# Fitting a minibinder to a Caulobacter DUF3088 protein

A surface that mixes exposed nonpolar side chains with charges of both signs poses a chemical problem: a binder must cover the oily parts without stranding polar groups away from water. Here that surface belonged to a DUF3088 domain-containing protein from Caulobacter, and the binder was a 63-residue design with two helices joined by a loop. Nothing was tested at the bench; all structures and binding outcomes are predictions.

Target: MAKDTLYLLKPHFEKDGVQRFCPDCAMMEGYLATYPQLRETLEIVRVDYVRPRAVLVERLGEDHQNAPTLILAQVAPDAGPHGEIQSANGLSFLTDARPITRYLAAKHGLAAPL

Starting binder: DDDPIILLRLVREQIERMEREGLEGQPVKAADADDPDKEYTYDDYLEMYYFVYQYYLQKYYNQ

The predicted pose of the binder on its target:
């Protein structure tokens, strides 16, 4: 079965001379650590902070380069609120840690974070 | 690699800043978020700290 693909920024990066992190990507890293079995079900791609992010542009277009992003191989029938699923270039995807974790929790029978 | 330790420190520093500035009761924008308009609550950062700490423990146990 084709895997969903999760795009994350590297856990921390330098911005304007300061070490920074993306809060939503940090939530995703913690979620993956809590449920490490997800690593077997997901293709995880870590990207640099600097735009353009070619791997996202190629799949979703220039307007959808944010991380975290989950591109769905197939939309699971009863997984989470389908109203949050976006479409671009014929692909279905979710953005932001909470919609992504709600979807994954429903799909895989796991707990969602608060 | 020190990624979990660095990340844990950064999240804690944000929590401590919000406590110092009295921002526990209101959402804040994170200038370094990938979406600069997205707002995060104090409770978001506390939950984040918990999950990043689990990440740290997992990496330590797998040495």
């Amino acid at each position: 079965m084709a895997k969903d693909t999760l795009y994350l920024l590297k856990p921390h990066f330098e911005k304007d001379g300061v070490q920074r992190f993306c809060p939503d990507c940090a939530m995703m890293e913690g979620y993956l650590a809590t449920y490490p079995q997800l690593r077997e079900t997901l293709e995880i791609v870590r990207v640099d902070y600097v735009r353009p992010r070619a791997v996202l542009v190629e799949r979703l277009g220039e307007d959808h380069q944010n991380a975290p992003t989950l591109i769905l191989a197939q939309v699971a029938p009863d997984a989470g609120p389908h109203g949050e699923i976006q479409s671009a270039n014929g692909l279905s995807f979710l953005t932001d840690a909470r919609p992504i974790t709600r979807y994954l929790a429903a799909k895989h029978g796991l707990a969602a974070p608060l | 690699d020190d990624d979990p330790i660095i990340l844990l420190r950064l999240v804690r520093e944000q929590i401590e800043r919000m406590e110092r500035e009295g921002l526990e009761g209101q959402p804040v924008k994170a200038a370094d978020a990938d979406d600069p308009d997205k707002e995060y609550t104090y409770d978001d950062y506390l939950e984040m700290y918990y999950f990043v700490y689990q990440y740290y423990l997992q990496k330590y146990y797998n040495q």

Each variant was compared with the parent sequence, meaning the best design up to that point. Changed residues always belong to the binder, and the partners they touch to the target.

## 1. L7K

Leu7, in the binder's first helix, lay against the target's Phe21 and Ala26. With lysine there, the design ranked lower. No reliable binding arrangement emerged, possibly because a charge is costly among nonpolar neighbours.

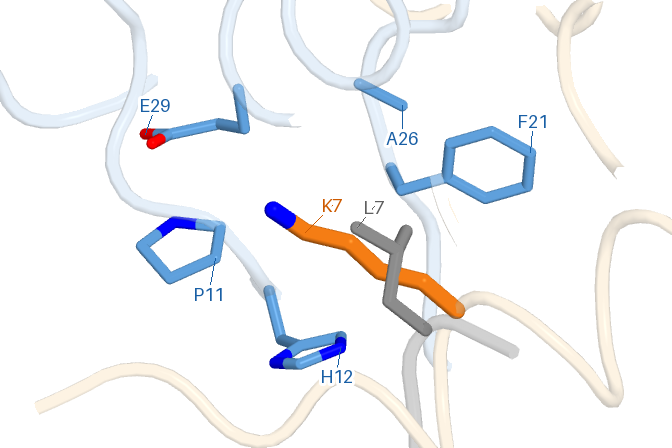
L7K near target Pro11, His12, Phe21 and Ala26, with the old side chain gray, the new one orange and the target's residues blue. These views use one predicted model apiece and draw its polar contacts as dashes; the text goes by what most predictions agree on, which may be fewer bonds.

## 2. F51Y

Phe51, in the second helix, rested on the target's Gly30 and Pro113. Tyrosine made a better predicted binder and joined the parent sequence. It kept both contacts and added Met27, Tyr31 and Thr34, suggesting that the hydroxyl-bearing ring filled this patch more completely.

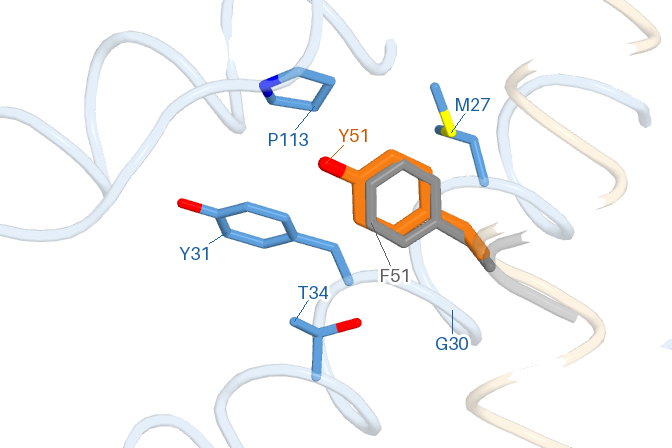
F51Y among target Met27, Gly30, Tyr31, Thr34 and Pro113.

## 3. L7V

Leu7 now touched target Pro11, Phe21 and Ala26. The valine variant came out behind in the prediction. The shorter side chain traded Ala26 for His12, and binder Met48 also lost Ala26, so thinner packing may have been the cost.

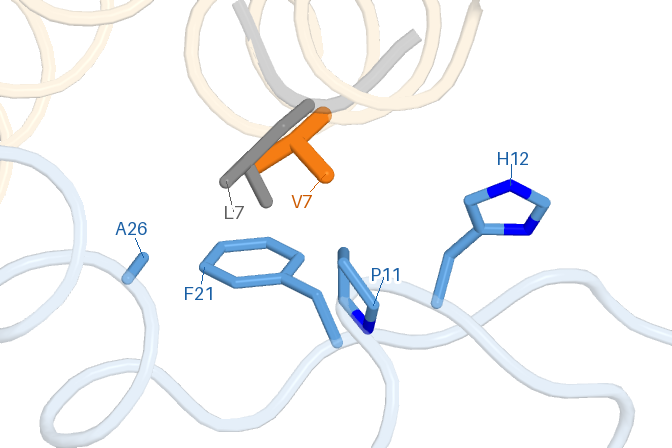
L7V beside target Pro11, His12, Phe21 and Ala26.

## 4. I6K + Y51K

Ile6, in the first helix, leaned on target His12, while Tyr51 covered the patch around Gly30. Two lysines were predicted to be severely damaging. The complex could not be modelled with confidence; either charge could have disrupted nonpolar packing.

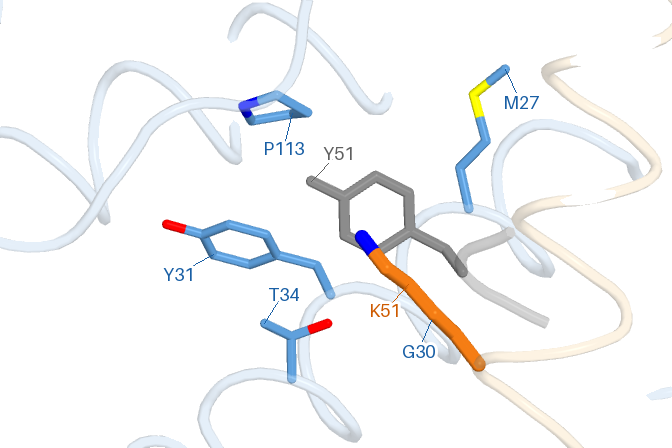
Y51K with target Met27, Gly30, Tyr31, Thr34 and Pro113.

## 5. Y55W

Tyr55, in the second helix, met target Glu29 and Ala33. Tryptophan was predicted to be harmless, ranking about level, and was not kept. Its larger ring reached Pro11, but binder Asp3 lost its hydrogen bond to His12 and binder Asp2 approached the like-charged Glu29, perhaps cancelling any gain.

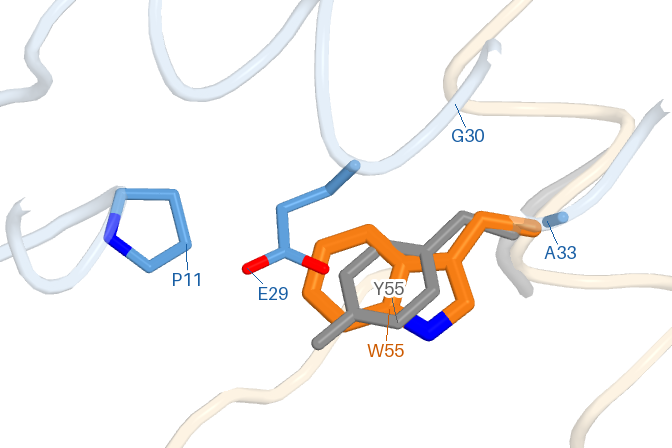
Y55W near target Pro11, Glu29, Gly30 and Ala33.

## 6. D1E + K38N

Asp1, at the binder's tip, had no lasting partner, whereas Lys38 in the loop formed salt bridges with target Asp24 and Asp96. This variant ranked lower. Glu1 stayed unengaged and Asn38 hydrogen-bonded to both acids, probably a poor substitute for a positive charge.

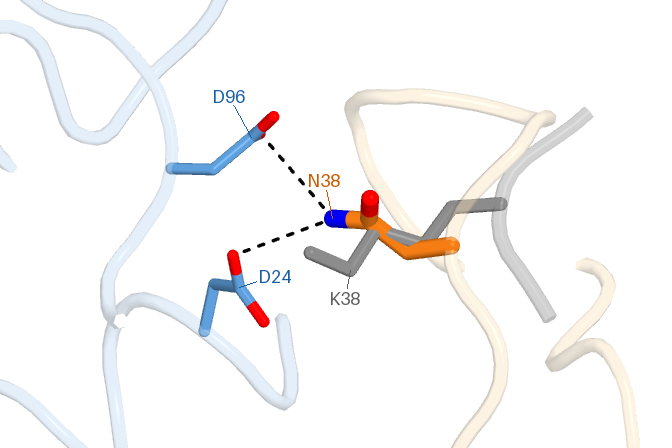
K38N facing target Asp24 and Asp96.

## 7. D32E + K38E

In the loop, Asp32 paired with target Arg20, and Lys38 with Asp24 and Asp96. Glutamate at both positions gave a poorer predicted binder. Glu32 kept its salt bridge and added Phe21, but Glu38 sat beside two acids, making repulsion the likelier problem.

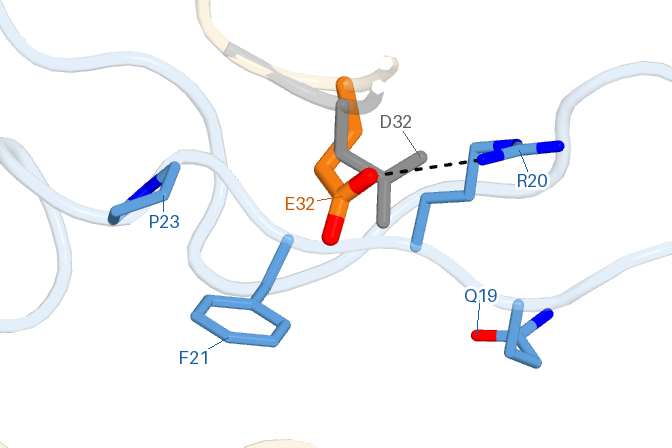
D32E near target Gln19, Arg20, Phe21 and Pro23.

## 8. Y55W + K59S

Tyr55 still touched target Glu29 and Ala33; Lys59, a turn further along, had no stable contact. Together the changes came out ahead in the prediction, and both were kept. Trp55 again reached Pro11, this time without the loss at binder Asp3. Since tryptophan alone had been neutral, serine apparently mattered in its company, although Ser59 made no steady contact that would explain why.

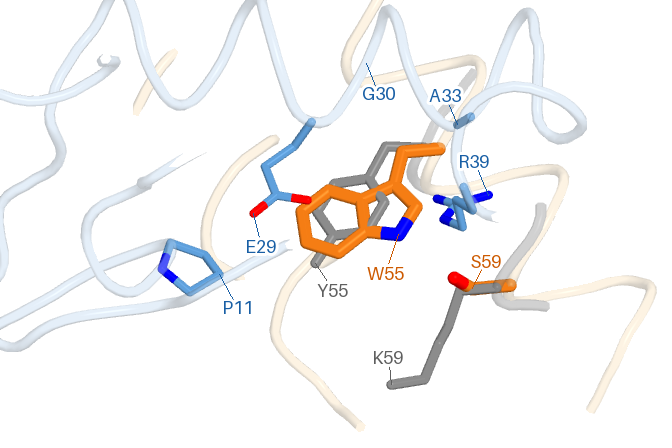
Y55W + K59S with target Pro11, Glu29, Ala33 and Arg39.

## 9. L7V

In the updated parent sequence, Leu7 contacted target Phe21 and Ala26. This time valine ranked higher and was carried forward. Val7 touched only Pro11, while binder Met48 shifted from Ala26 to Met27. The contacts do not clearly explain the reversal, but the change's value evidently depended on the surrounding sequence.

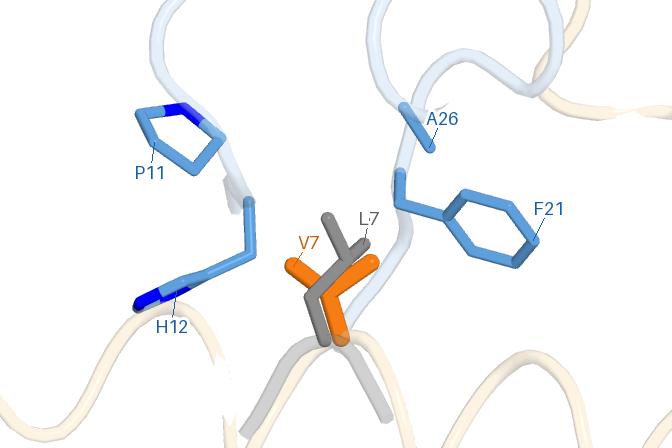
L7V with target Pro11, His12, Phe21 and Ala26.

## 10. E47S

Glu47, in the second helix, lay along target Met27, Pro113 and Leu114, formed a salt bridge with Arg98 and hydrogen-bonded to the Leu114 backbone. Serine was predicted to be harmful. It merely grazed Met27, presumably too short to reach the other partners.

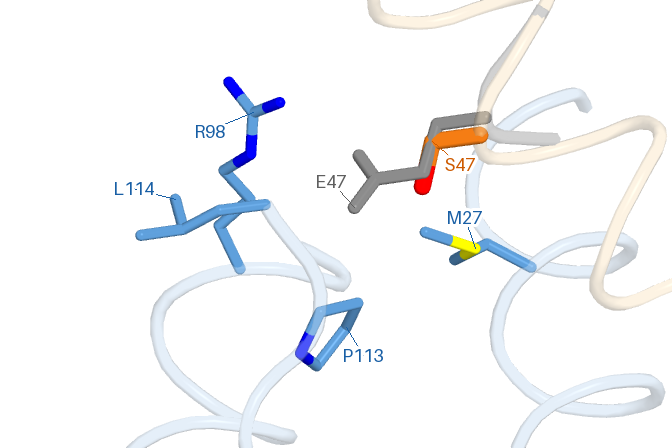
E47S near target Met27, Arg98, Pro113 and Leu114.

## 11. M48V + Y51I

Met48, in the second helix, spanned target Phe21, Pro23 and Met27, while Tyr51 covered Met27, Gly30, Tyr31, Thr34 and Pro113. The pair of replacements ranked lower. Val48 retained only Met27, and Ile51 only Met27 and Gly30, suggesting that compact branched side chains lacked the reach.

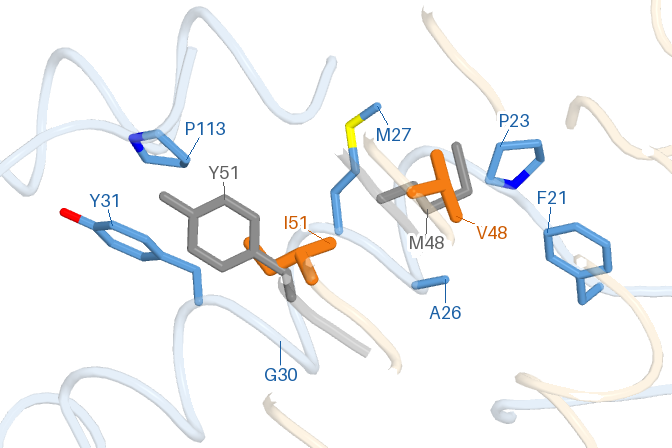
M48V + Y51I against target Phe21, Pro23, Met27, Gly30, Tyr31 and Pro113.

## 12. D32L + D34T

Asp32 rested against target Arg20. Its loop neighbour Asp34 paired with Arg51 and Arg53, touched Asn66 and hydrogen-bonded to the Ala67 backbone. The result was a poorer predicted binder. Leu32 added Phe21 and Thr34 met Leu9, Cys22 and Tyr49, but this packing apparently did not repay the lost polar bonds.

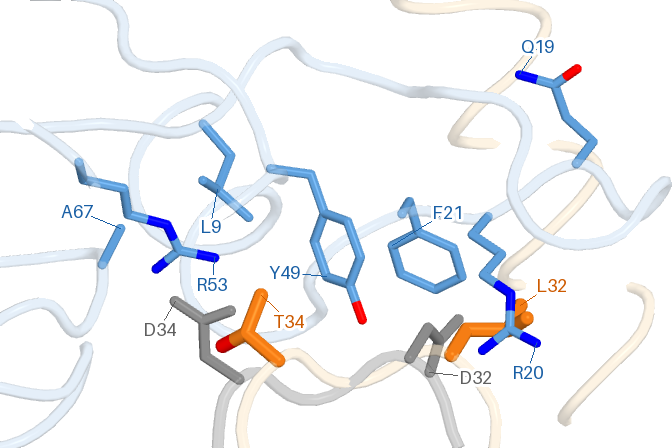
D32L + D34T near target Leu9, Arg20, Phe21, Tyr49, Arg53 and Ala67.

## 13. Y45N

Tyr45, in the second helix, only brushed target Phe21 and Pro23. Asparagine came out behind in the prediction. It held no steady contact, though so small a loss explains little; asparagine's weak preference for helices may have contributed.

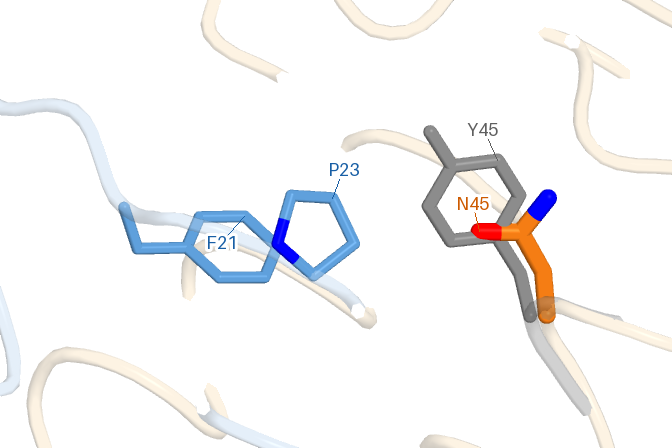
Y45N beside target Phe21 and Pro23.

## 14. L10Y + E47M

Leu10, in the first helix, touched target Gln19, Arg20 and Phe21, while Glu47 bonded to Arg98 and the Leu114 backbone. This variant ranked far lower. Tyr10 kept only Phe21, and Met47 preserved the packing without either polar bond. Both changes may have played a part.

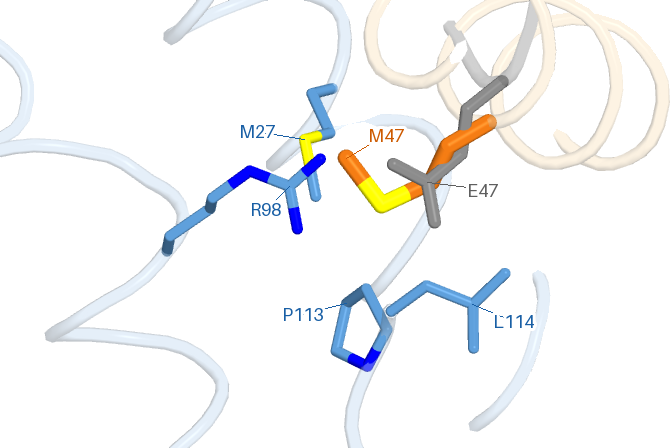
E47M among target Met27, Arg98, Pro113 and Leu114.

## 15. D1N + D34Q

Asp1 remained free, and Asp34 engaged target Arg51, Arg53, Asn66 and Ala67. The two amides were predicted to be advantageous and entered the parent sequence. Gln34 gave up the salt bridges but hydrogen-bonded to Arg53, kept Asn66 and the Ala67 backbone bond, and added Leu9. Hydrogen bonding may matter more than charge here, although Asn1, still without a partner, could share the credit.

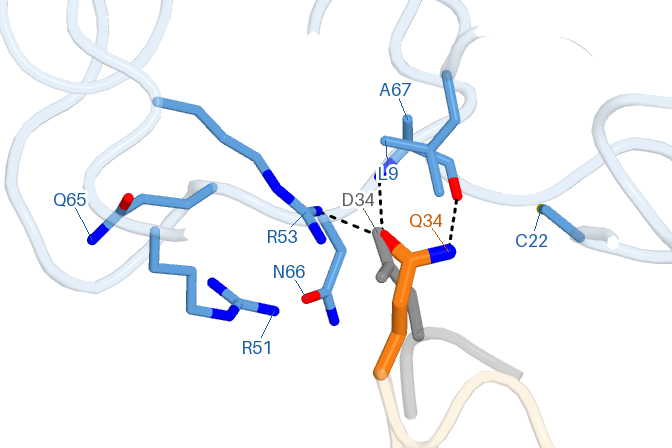
D34Q near target Leu9, Arg51, Arg53, Asn66 and Ala67.

## 16. E47F

Glu47 still linked target Arg98 and the Leu114 backbone while lying against Met27 and Pro113. Phenylalanine was predicted to be damaging. It touched only Leu114, and binder Tyr51 lost Met27; the ring could make neither polar bond and probably fitted poorly.

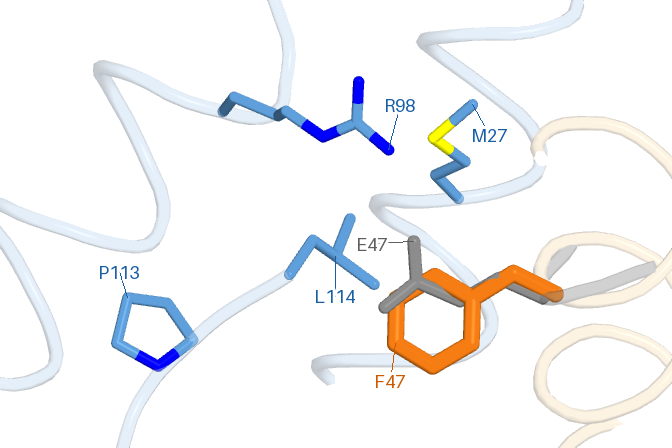
E47F with target Met27, Arg98, Pro113 and Leu114.

## 17. E47Y

The same glutamate, with its bonds to target Arg98 and Leu114, became tyrosine. That made a much poorer predicted binder. Tyr47 touched Met27 and Leu114, but its hydroxyl replaced neither bond, again pointing to a need for the carboxylate. The contacts leave the size of the drop unexplained.

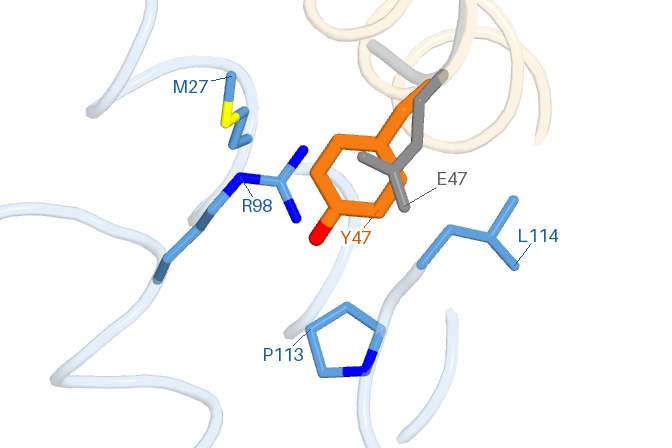
E47Y beside target Met27, Arg98, Pro113 and Leu114.

## 18. D3I

Asp3, early in the first helix, touched target Pro11 and hydrogen-bonded to His12. Isoleucine came out far behind in the prediction. It kept only Pro11, and the binder's loop also lost contacts with Arg20, Cys22 and Tyr49. The His12 bond may have helped to position the whole binder.

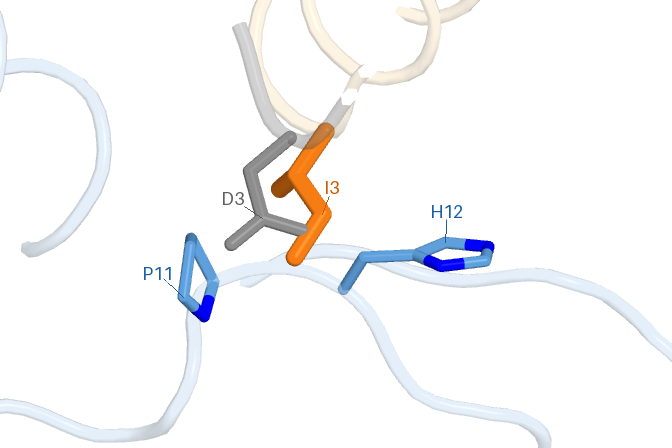
D3I next to target Pro11 and His12.

## The resulting design

Variant 15 was the overall best, carrying D1N + L7V + D34Q + F51Y + Y55W + K59S. It ranked far higher than the start, with a confidently predicted interface.

Final binder: NDDPIIVLRLVREQIERMEREGLEGQPVKAADAQDPDKEYTYDDYLEMYYYVYQWYLQSYYNQ

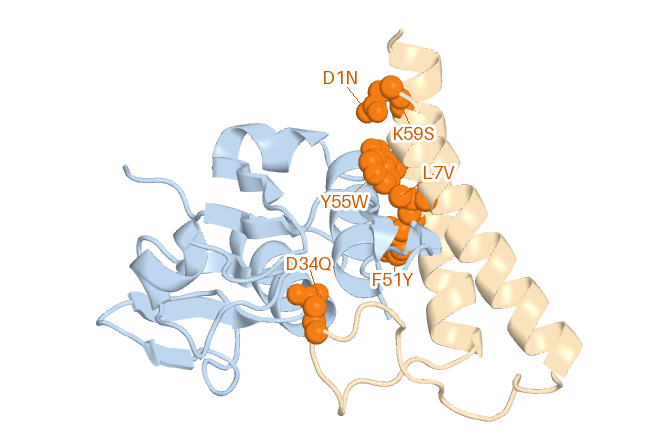
The final complex, with the target pale blue, the binder pale orange and side chains that differ from the start as orange spheres.

## What this target wants

The predictions favored a nonpolar centre surrounded by specific polar bonds. In the centre, binder Leu10, Val11 and Met48 covered target Phe21, and tyrosine was the best residue tried at binder position 51, over target Gly30. Trp55 came out ahead only alongside Ser59, and Val7 only after both were present.

Around that centre, the predictions favored binder Asp3 as a hydrogen-bond partner for target His12, a positive Lys38 for Asp24 and Asp96, and Glu47 for Arg98 and the Leu114 backbone. Binder position 34 appeared to need a polar side chain, such as glutamine, that reached Arg53 and the Ala67 backbone.

They argued against lysine in the nonpolar contacts, shortening binder positions 48 and 51 together, asparagine at 45, and trading the polar bonds at 3, 34 or 47 for packing alone.